# A Minibinder on a Peptidase C39 Domain: Residue by Residue

The target is a peptidase C39 domain-containing protein from *Candidatus Pacearchaeota*.

Target sequence: MVLEVPYHRQDKTYTCGPASLKMVLEFFGKILKEKTLARHLGTTKEGTRHTELINFARRKGFYCYVHEGASLHQLKHFIDMGLPAIVNYTEPSEDEGHYSVVVGHRKGGIIMHDPWNGEKFVIKEKDFQQRWHDHHRTFNCRGWILVLSKKRFSIGREFNPIKR

Starting binder, the first baseline: MDLGLDARDRRELERILQRLVAANARQDVAEYERAHDDLEALFERNAGEEELDQFDAYFDDLPLDEQAEVVRRYGAGEIDFDEELRALQ

Modelled complex:
Amino acid sequence: MVLEVPYHRQDKTYTCGPASLKMVLEFFGKILKEKTLARHLGTTKEGTRHTELINFARRKGFYCYVHEGASLHQLKHFIDMGLPAIVNYTEPSEDEGHYSVVVGHRKGGIIMHDPWNGEKFVIKEKDFQQRWHDHHRTFNCRGWILVLSKKRFSIGREFNPIKR
Amino acid sequence: MDLGLDARDRRELERILQRLVAANARQDVAEYERAHDDLEALFERNAGEEELDQFDAYFDDLPLDEQAEVVRRYGAGEIDFDEELRALQ
Repeated sequence: MVLEVPYHRQDKTYTCGPASLKMVLEFFGKILKEKTLARHLGTTKEGTRHTELINFARRKGFYCYVHEGASLHQLKHFIDMGLPAIVNYTEPSEDEGHYSVVVGHRKGGIIMHDPWNGEKFVIKEKDFQQRWHDHHRTFNCRGWILVLSKKRFSIGREFNPIKR
Repeated sequence: MDLGLDARDRRELERILQRLVAANARQDVAEYERAHDDLEALFERNAGEEELDQFDAYFDDLPLDEQAEVVRRYGAGEIDFDEELRALQ
């Protein structure tokens, strides 16, 4: 199953967060430019913080499921529900910590709209599991996932929209 | 803050906003971004990036039907975005 998420290649080497969010927002019918998102997310050459992505989506009226330690089963569950997922992983081209959008899965593979590596970028499930982490001087995460929905999640760790 | 739009730029802002609403309604990303580029240029010559950021936050938070109504009221002279932007500070 592959979700119909519009693809967006990141504008800058450090804008994978804004680019990933842009694709997911467009899936929900909301258009914003990457440059606009980068400003609102406080994106710098060091990248985009998890909390900034979460809080922005909440301000735009989304319920957010957020988890560290997510499994491939949980990820596939969200995709099968029709919801794309933003993941933070170490991407295979340059071995850099990175944001990407999972849009599908197939036998033995995860299908991404990866802002750097391309549209419908396929990575083997085993390779993705080994890479589903990000290690930096100031943080370390494993199995990080962010899923947006217009409807309340019936499971786990959700954040409600922020009223304006 | 004061956008300071002359009559020509006021009409241009109205047209730009109409384009944004229409492009959003039909999910035309390319046209939306072209219209937003024009919005950026208008704000650059009349105000600044901070004012644009405030306007984007205000306008993007409105549901599409409310965006269309705000644009109609602006074109009719019923509202002033300078007042709306000040209220966000």

Every structure and every verdict on binding in this document comes from computation, not from laboratory measurement.

## Helix 3 of the binder, beside His40

The first mutation was p.Ala57Arg, on helix 3 of the binder. The mutant is predicted to improve binding, and it became the new baseline. Ala57 had only grazed the target's His40, whereas Arg57 lay firmly against it. A plausible reason is size: arginine can cover a neighbor that alanine's single methyl group hardly reaches. Other contacts moved too. The binder's Asn24 now hydrogen-bonded through its side chain to the backbone of the target's Ile31 and rested against that residue, and Tyr32 of the binder reached the target's Leu32. In exchange, the backbone of the binder's Asp60 lost a hydrogen bond to the target's Lys30. The gain therefore may not belong to the new arginine contact alone.

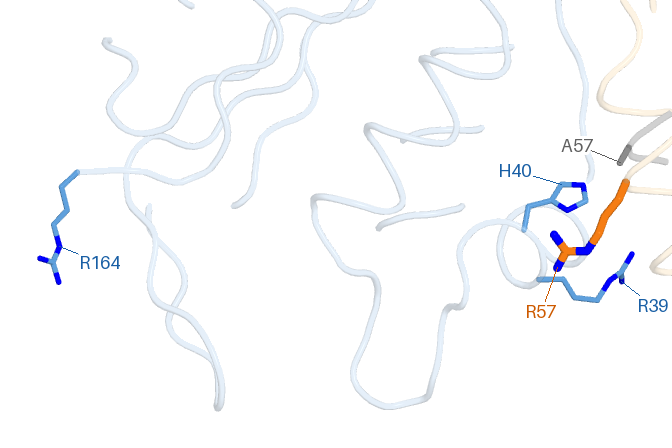
Close-up of p.Ala57Arg with the target's Arg39, His40 and Arg164; the old side chain is gray, the new one orange and the target's residues blue. These views use one predicted model apiece and draw its polar contacts as dashes; the text goes by what most predictions agree on, which may be fewer bonds.

The same position then changed again, by p.Arg57Gln. This mutant is expected to be a weaker binder than the baseline, which kept Arg57. The listed contacts do not show why, since glutamine still lay against the target's His40, just as arginine had. What did change was the side chain's character: glutamine is polar but shorter, and it carries no charge. Either difference could matter, and the model does not separate them.

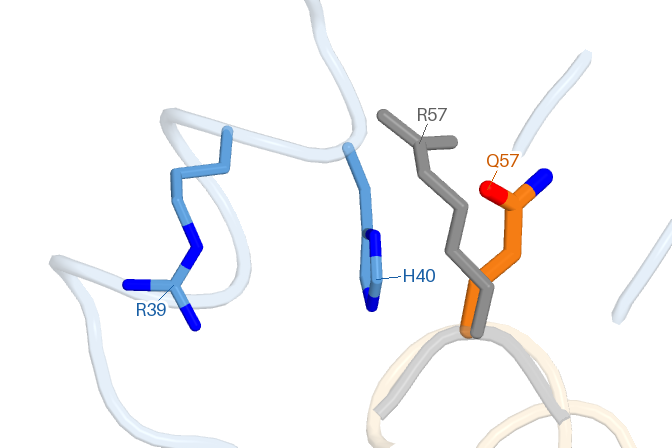
Close-up of p.Arg57Gln with the target's Arg39 and His40.

## Helix 2 and Lys33, with sites at the edge

On helix 2 of the binder, p.Asp37Gln is predicted to impair binding severely, so the baseline stayed as it was. Asp37 had formed a salt bridge with the target's Lys33. Gln37 made no lasting contact with the target at all. The probable cause is the loss of negative charge: glutamine can still form hydrogen bonds, but it cannot pair with a lysine as an oppositely charged partner.

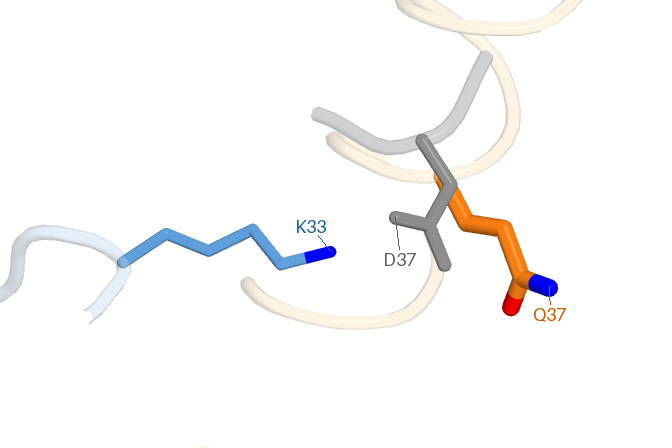
Close-up of p.Asp37Gln with the target's Lys33.

Two mutations came together in the next mutant: p.Pro63Ser, in the loop after helix 3, and p.Tyr74Phe, on helix 4. The pair brought a predicted gain, and both mutations were carried into the baseline. Neither original residue had touched the target in any lasting way. Ser63 came just within reach of the target's Arg164, and Phe74 stayed clear of the target. The one new contact of note was made by a neighbor, as the backbone of the binder's Leu62 hydrogen-bonded to the target's Lys30. A change in the loop might have allowed this, but the two mutations were never separated, so neither can claim the improvement.

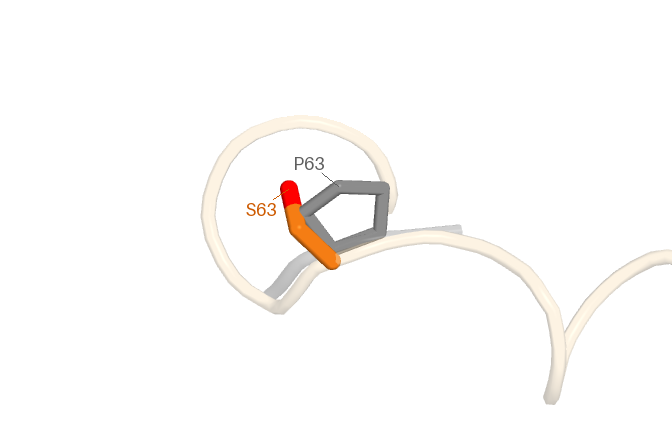
Close-up of p.Pro63Ser, where no target residue lies close enough to be drawn.

Back on helix 2, p.Glu40Ile is expected to be a far weaker binder, and the baseline was unchanged. Glu40 had formed a salt bridge with the target's Lys33, the same lysine that Asp37 engages. Ile40 merely skimmed it. Isoleucine is nonpolar and uncharged, so the lysine probably lost a favorable partner and gained nothing comparable. Two hydrogen bonds elsewhere disappeared as well: one from the side chain of the binder's Tyr32 to the backbone of the target's Ile31, and one from the backbone of Leu62 to the target's Lys30.

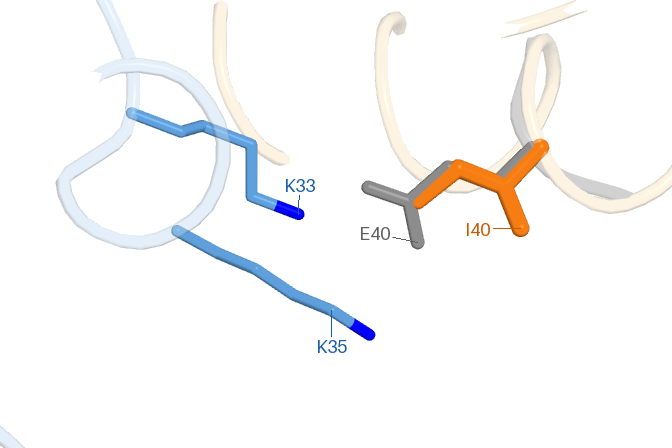
Close-up of p.Glu40Ile with the target's Lys33 and Lys35.

Helix 1 of the binder was the site of p.Arg8Ala, which left predicted binding about level. The mutation was not carried forward. Neither Arg8 nor Ala8 made lasting contact with the target, which fits a position that contributes little to recognition. The model did lose a hydrogen bond from the side chain of the distant Arg57 to the backbone of the target's Arg39, yet the overall prediction barely moved.

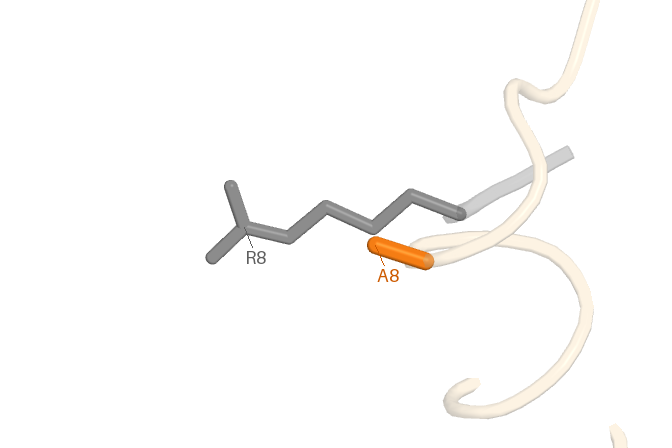
Close-up of p.Arg8Ala, where no target residue lies close enough to be drawn.

## The end of helix 1, against Ile31

At position 24, on helix 1 of the binder, p.Asn24Gln is predicted to improve binding, and Gln24 entered the baseline. The contacts at this site read the same before and after: each side chain hydrogen-bonded to the backbone of the target's Ile31 and rested against that residue. Glutamine carries the same amide group on a chain one carbon longer, which may suit the distance better, though the model does not demonstrate it. The changes elsewhere looked unhelpful, if anything. Tyr32 lost its hydrogen bond to the backbone of Ile31, Leu62 lost its backbone hydrogen bond to Lys30, and the binder's Glu33 sat near the target's Glu26, a pairing of like charges. The contacts therefore leave the gain largely unexplained.

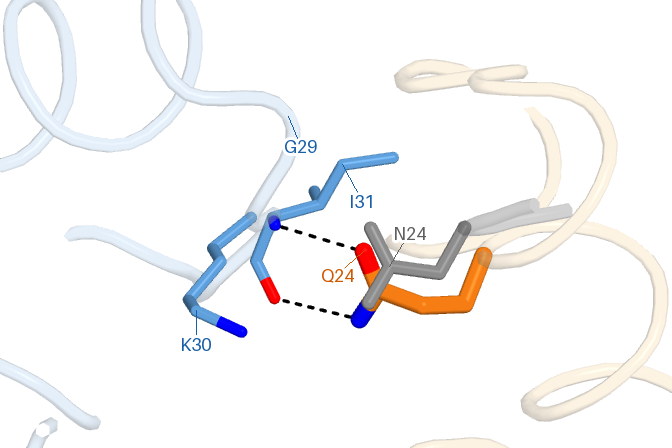
Close-up of p.Asn24Gln with the target's Gly29, Lys30 and Ile31.

## Helix 3, from Arg39 to Phe56 and Arg59

Near the end of helix 3, p.Asp61Phe brought a predicted gain and became part of the baseline. Asp61 had rested against the target's Arg164 and hydrogen-bonded to it through its backbone. Phe61 turned to a different group, lying against the target's His40, Phe56 and Arg59. A large aromatic side chain can bury more surface than aspartate and can sit well against other rings, which probably outweighed the lost contacts with Arg164. This is a case where giving up a negative charge near a positive residue was still favored.

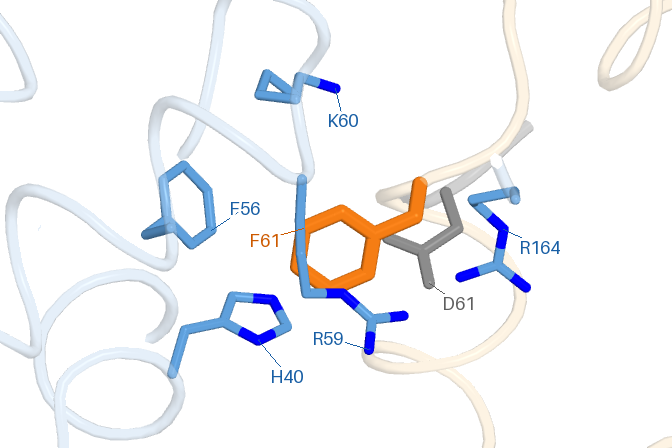
Close-up of p.Asp61Phe with the target's His40, Phe56, Arg59, Lys60 and Arg164.

An aromatic residue was then placed one helical turn earlier, by p.Arg57Phe. Here the mutant is expected to be a far weaker binder, and Arg57 remained in the baseline. In that baseline, the side chain of Arg57 hydrogen-bonded to the backbone of the target's Arg39 and lay against His40. Phe57 kept the contact with His40 and added one with Arg59, but it lost the hydrogen bond. Meanwhile Phe61 of the binder no longer reached His40. The likely cost was the replacement of a long, polar side chain by one that cannot form such a hydrogen bond. A new salt bridge between the binder's Glu66 and the target's Arg164 did not make up for it.

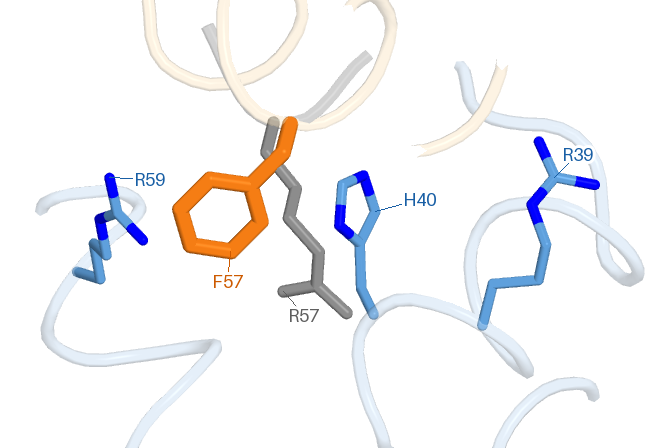
Close-up of p.Arg57Phe with the target's Arg39, His40 and Arg59.

With p.Arg57Pro, too, binding is predicted to be impaired, though less drastically, and the baseline did not change. Pro57 still lay against the target's His40, but the hydrogen bond to the backbone of Arg39 was gone. Like phenylalanine, proline has no polar side-chain group to replace arginine's, which may account for part of the loss. Again Glu66 gained a salt bridge with Arg164, and again the overall prediction fell.

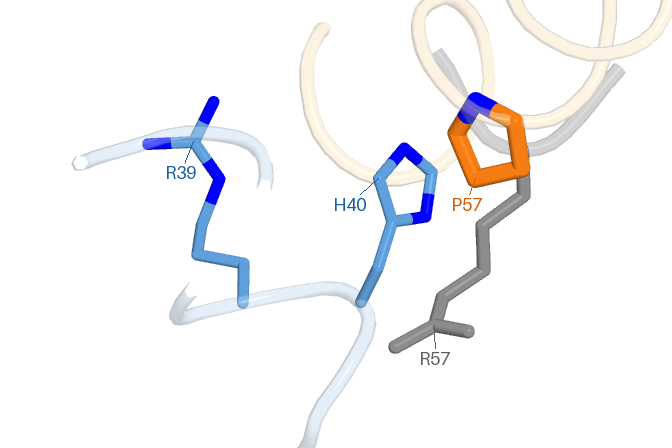
Close-up of p.Arg57Pro with the target's Arg39 and His40.

The following mutant combined p.Leu52Thr and p.Asp56Leu, both on helix 3. Together they are predicted to impair binding severely, and neither was kept. Leu52 had only brushed the target's Arg39, and Thr52 lost even that. Asp56 had formed a salt bridge with Arg39 and rested against the target's Thr36; Leu56 made only slight contact with Thr36, Arg39 and His40. A nonpolar side chain is a poor partner for arginine's charge, so Leu56 may have contributed. The pair does not reveal each mutation's share, however, and a salt bridge between the binder's Glu40 and the target's Lys33 was lost at the same time.

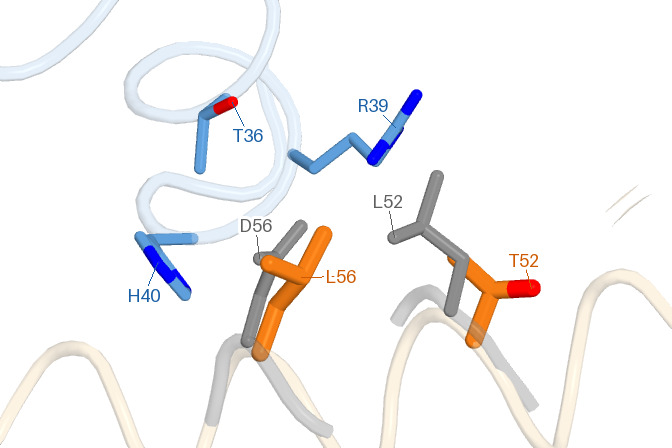
Close-up of p.Asp56Leu and p.Leu52Thr with the target's Thr36, Arg39 and His40.

## The loop and helix 2, from Gly29 to Lys35

In the loop between helices 1 and 2 of the binder, p.Asp28Tyr produced essentially no predicted change, and Asp28 stayed in the baseline. Both the aspartate and the much larger tyrosine touched the target's Ile31 only lightly. The added aromatic surface apparently found little to cover, which would explain the flat result.

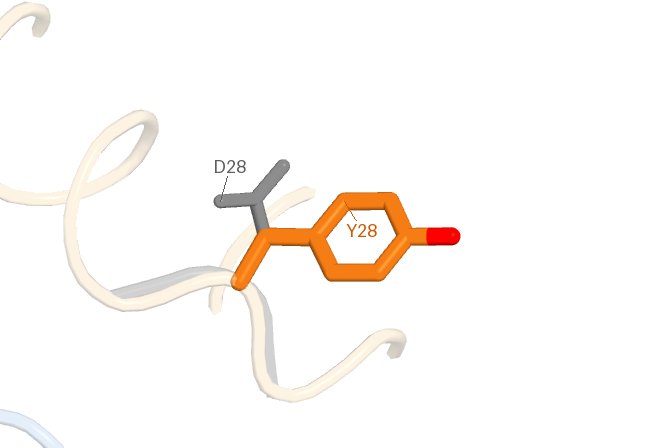
Close-up of p.Asp28Tyr, where no target residue lies close enough to be drawn.

A few residues on, p.Tyr32Gln on helix 2 is expected to be a far weaker binder, and the baseline kept Tyr32. That tyrosine had rested against the target's Ile31 and Leu32. For the mutant, the model could not settle on a reliable placement against the target, so no replacement contacts can be described. Glutamine lacks tyrosine's broad aromatic ring, and losing that surface beside two hydrophobic residues is the probable reason.

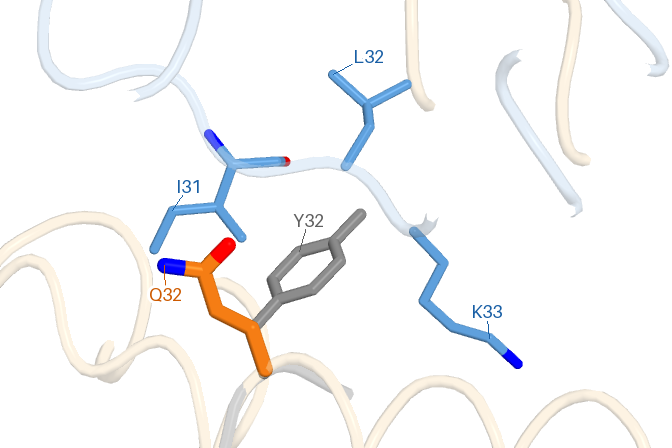
Close-up of p.Tyr32Gln, laid onto the earlier design's pose, with the target's Ile31, Leu32 and Lys33.

Position 40 changed once more, this time by p.Glu40Lys. The result was a large predicted loss, and Glu40 was retained. In the baseline, Glu40 formed salt bridges with both Lys33 and Lys35 of the target. Lys40 kept no lasting contact with either. Putting a positive charge before two lysines most likely replaced attraction with repulsion. A salt bridge from the binder's Glu66 to the target's Arg164 appeared, without rescuing the prediction.

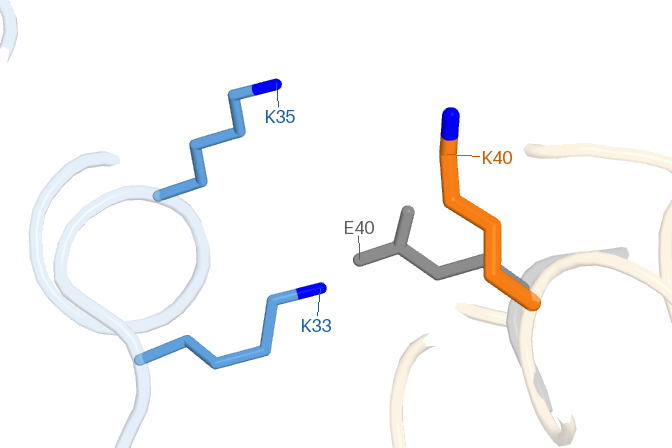
Close-up of p.Glu40Lys with the target's Lys33 and Lys35.

In the loop, p.Gln27His left predicted binding about the same, and the baseline kept Gln27. Either side chain lay against the target's Gly29. Glycine has no side chain to favor one partner strongly over the other, so the similar outcome is unsurprising.

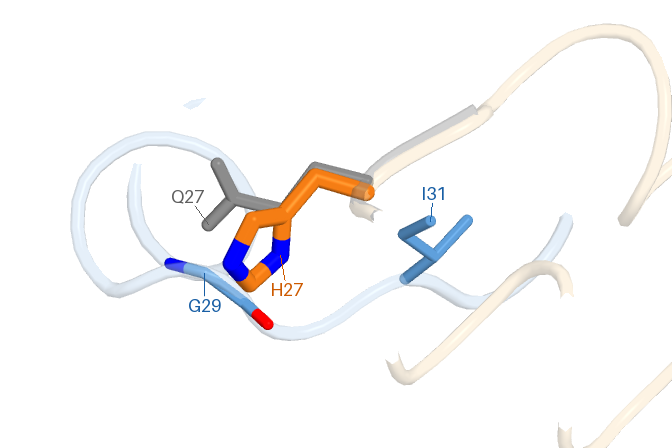
Close-up of p.Gln27His with the target's Gly29 and Ile31.

## Helix 3, around Arg39 and Phe56

The mutation p.Asp56Asn altered helix 3 with little net effect on predicted binding, and Asp56 remained in the baseline. Asn56 still rested against the target's Thr36 but lost the salt bridge with Arg39. The binder's Glu49 formed one with Arg39 instead, which may have offset the loss. Glu66 also paired with Arg164, while Arg57 lost both its hydrogen bond to the backbone of Arg39 and its contact with His40. The outcome shows that a charge at position 56 is not strictly required in the model. It also leaves the separate worth of Arg57's contacts uncertain.

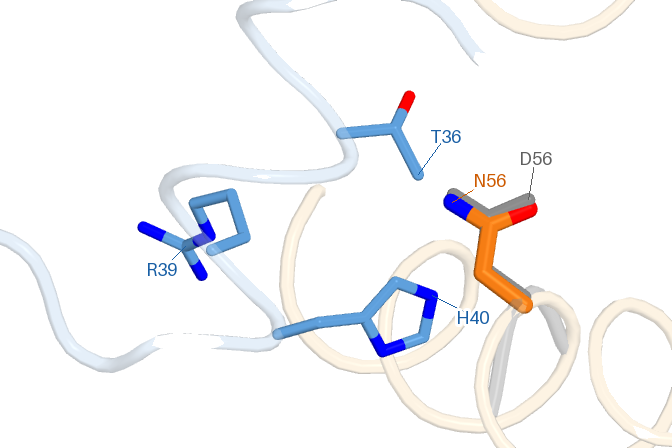
Close-up of p.Asp56Asn with the target's Thr36, Arg39 and His40.

One turn farther along, p.Phe61Ser is predicted to impair binding, and Phe61 was kept. The phenylalanine had covered the target's His40, Phe56 and Arg59; Ser61 barely met Arg164. Serine is small and has no ring, so the loss of aromatic surface is the likely cause. The binder's Asp53 came to rest against Arg39, but this did not restore the prediction.

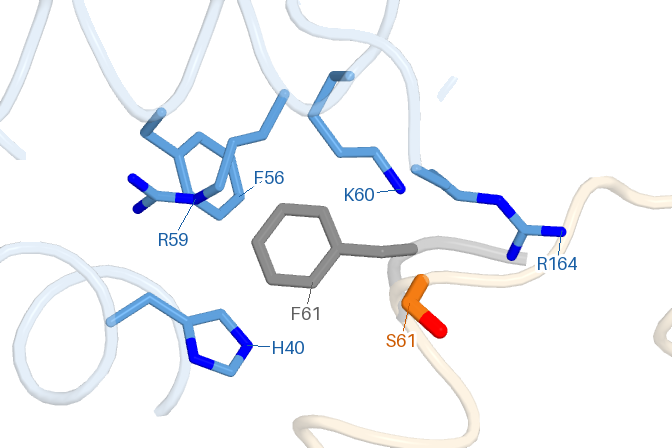
Close-up of p.Phe61Ser with the target's His40, Phe56, Arg59, Lys60 and Arg164.

## Helix 2, over Lys33

On helix 2, p.His36Leu is expected to be a far weaker binder, and it left the baseline unaltered. His36 had lain against the target's Lys33, between the binder's two acidic partners for that lysine in sequence, Asp37 and Glu40, and Tyr32. The mutant had no dependable modelled placement, so its new contacts are unknown. Leucine is nonpolar and lacks histidine's ring, and may be a poorer neighbor for a charged lysine.

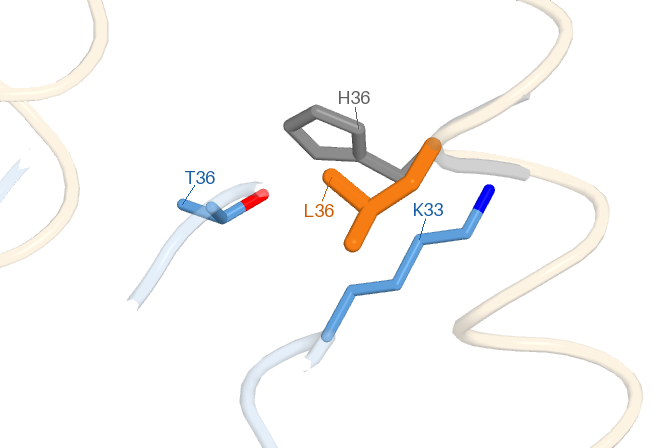
Close-up of p.His36Leu with the target's Lys33 and Thr36.

## What this target wants from a binder

The overall best design was the baseline carrying p.Asn24Gln, p.Ala57Arg, p.Asp61Phe, p.Pro63Ser and p.Tyr74Phe. It is expected to be a far stronger binder than the starting design.

Final binder sequence: MDLGLDARDRRELERILQRLVAAQARQDVAEYERAHDDLEALFERNAGEEELDQFDRYFDFLSLDEQAEVVRRFGAGEIDFDEELRALQ

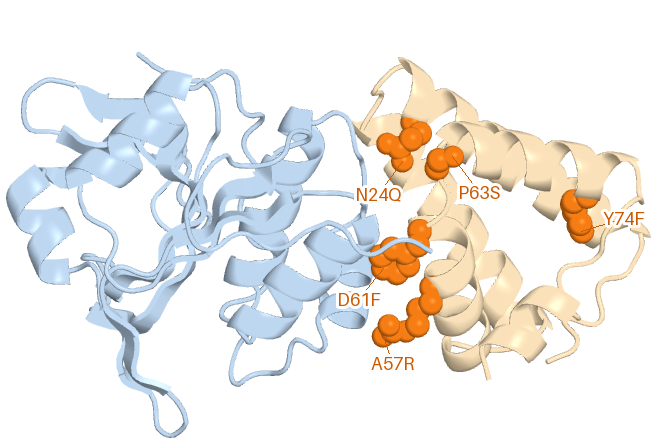
The whole final complex, with the target in pale blue, the binder in pale orange and the side chains that differ from the start shown as orange spheres.

The predictions favor negative charge on helix 2 facing the target's Lys33 and Lys35. Asp37 and Glu40 carry this part of the interface, and neutral replacements at either position, or a positive one at 40, should be avoided. Nearby, Tyr32 suits Ile31 and Leu32 better than glutamine does, and His36 is favored over leucine beside Lys33. At position 24, glutamine is preferred to asparagine against Ile31, for reasons the contacts leave open.

Helix 3 calls for a mixture. Position 57 favors arginine over alanine, glutamine, phenylalanine and proline, while position 61 favors a broad aromatic side chain against His40, Phe56 and Arg59. At position 56, aspartate and asparagine look interchangeable. Leucine there is suspect, but it was seen only together with p.Leu52Thr.

Positions 8, 27 and 28 tolerated the changes made to them and offer little leverage on this evidence. The loop and helix 4 mutations at 63 and 74 are best kept as a pair, since their separate effects are unknown. Overall, the predictions favor acids where the target presents lysines, aromatic surface where it presents hydrophobic residues or rings, and caution about judging a mutation by its contact count alone.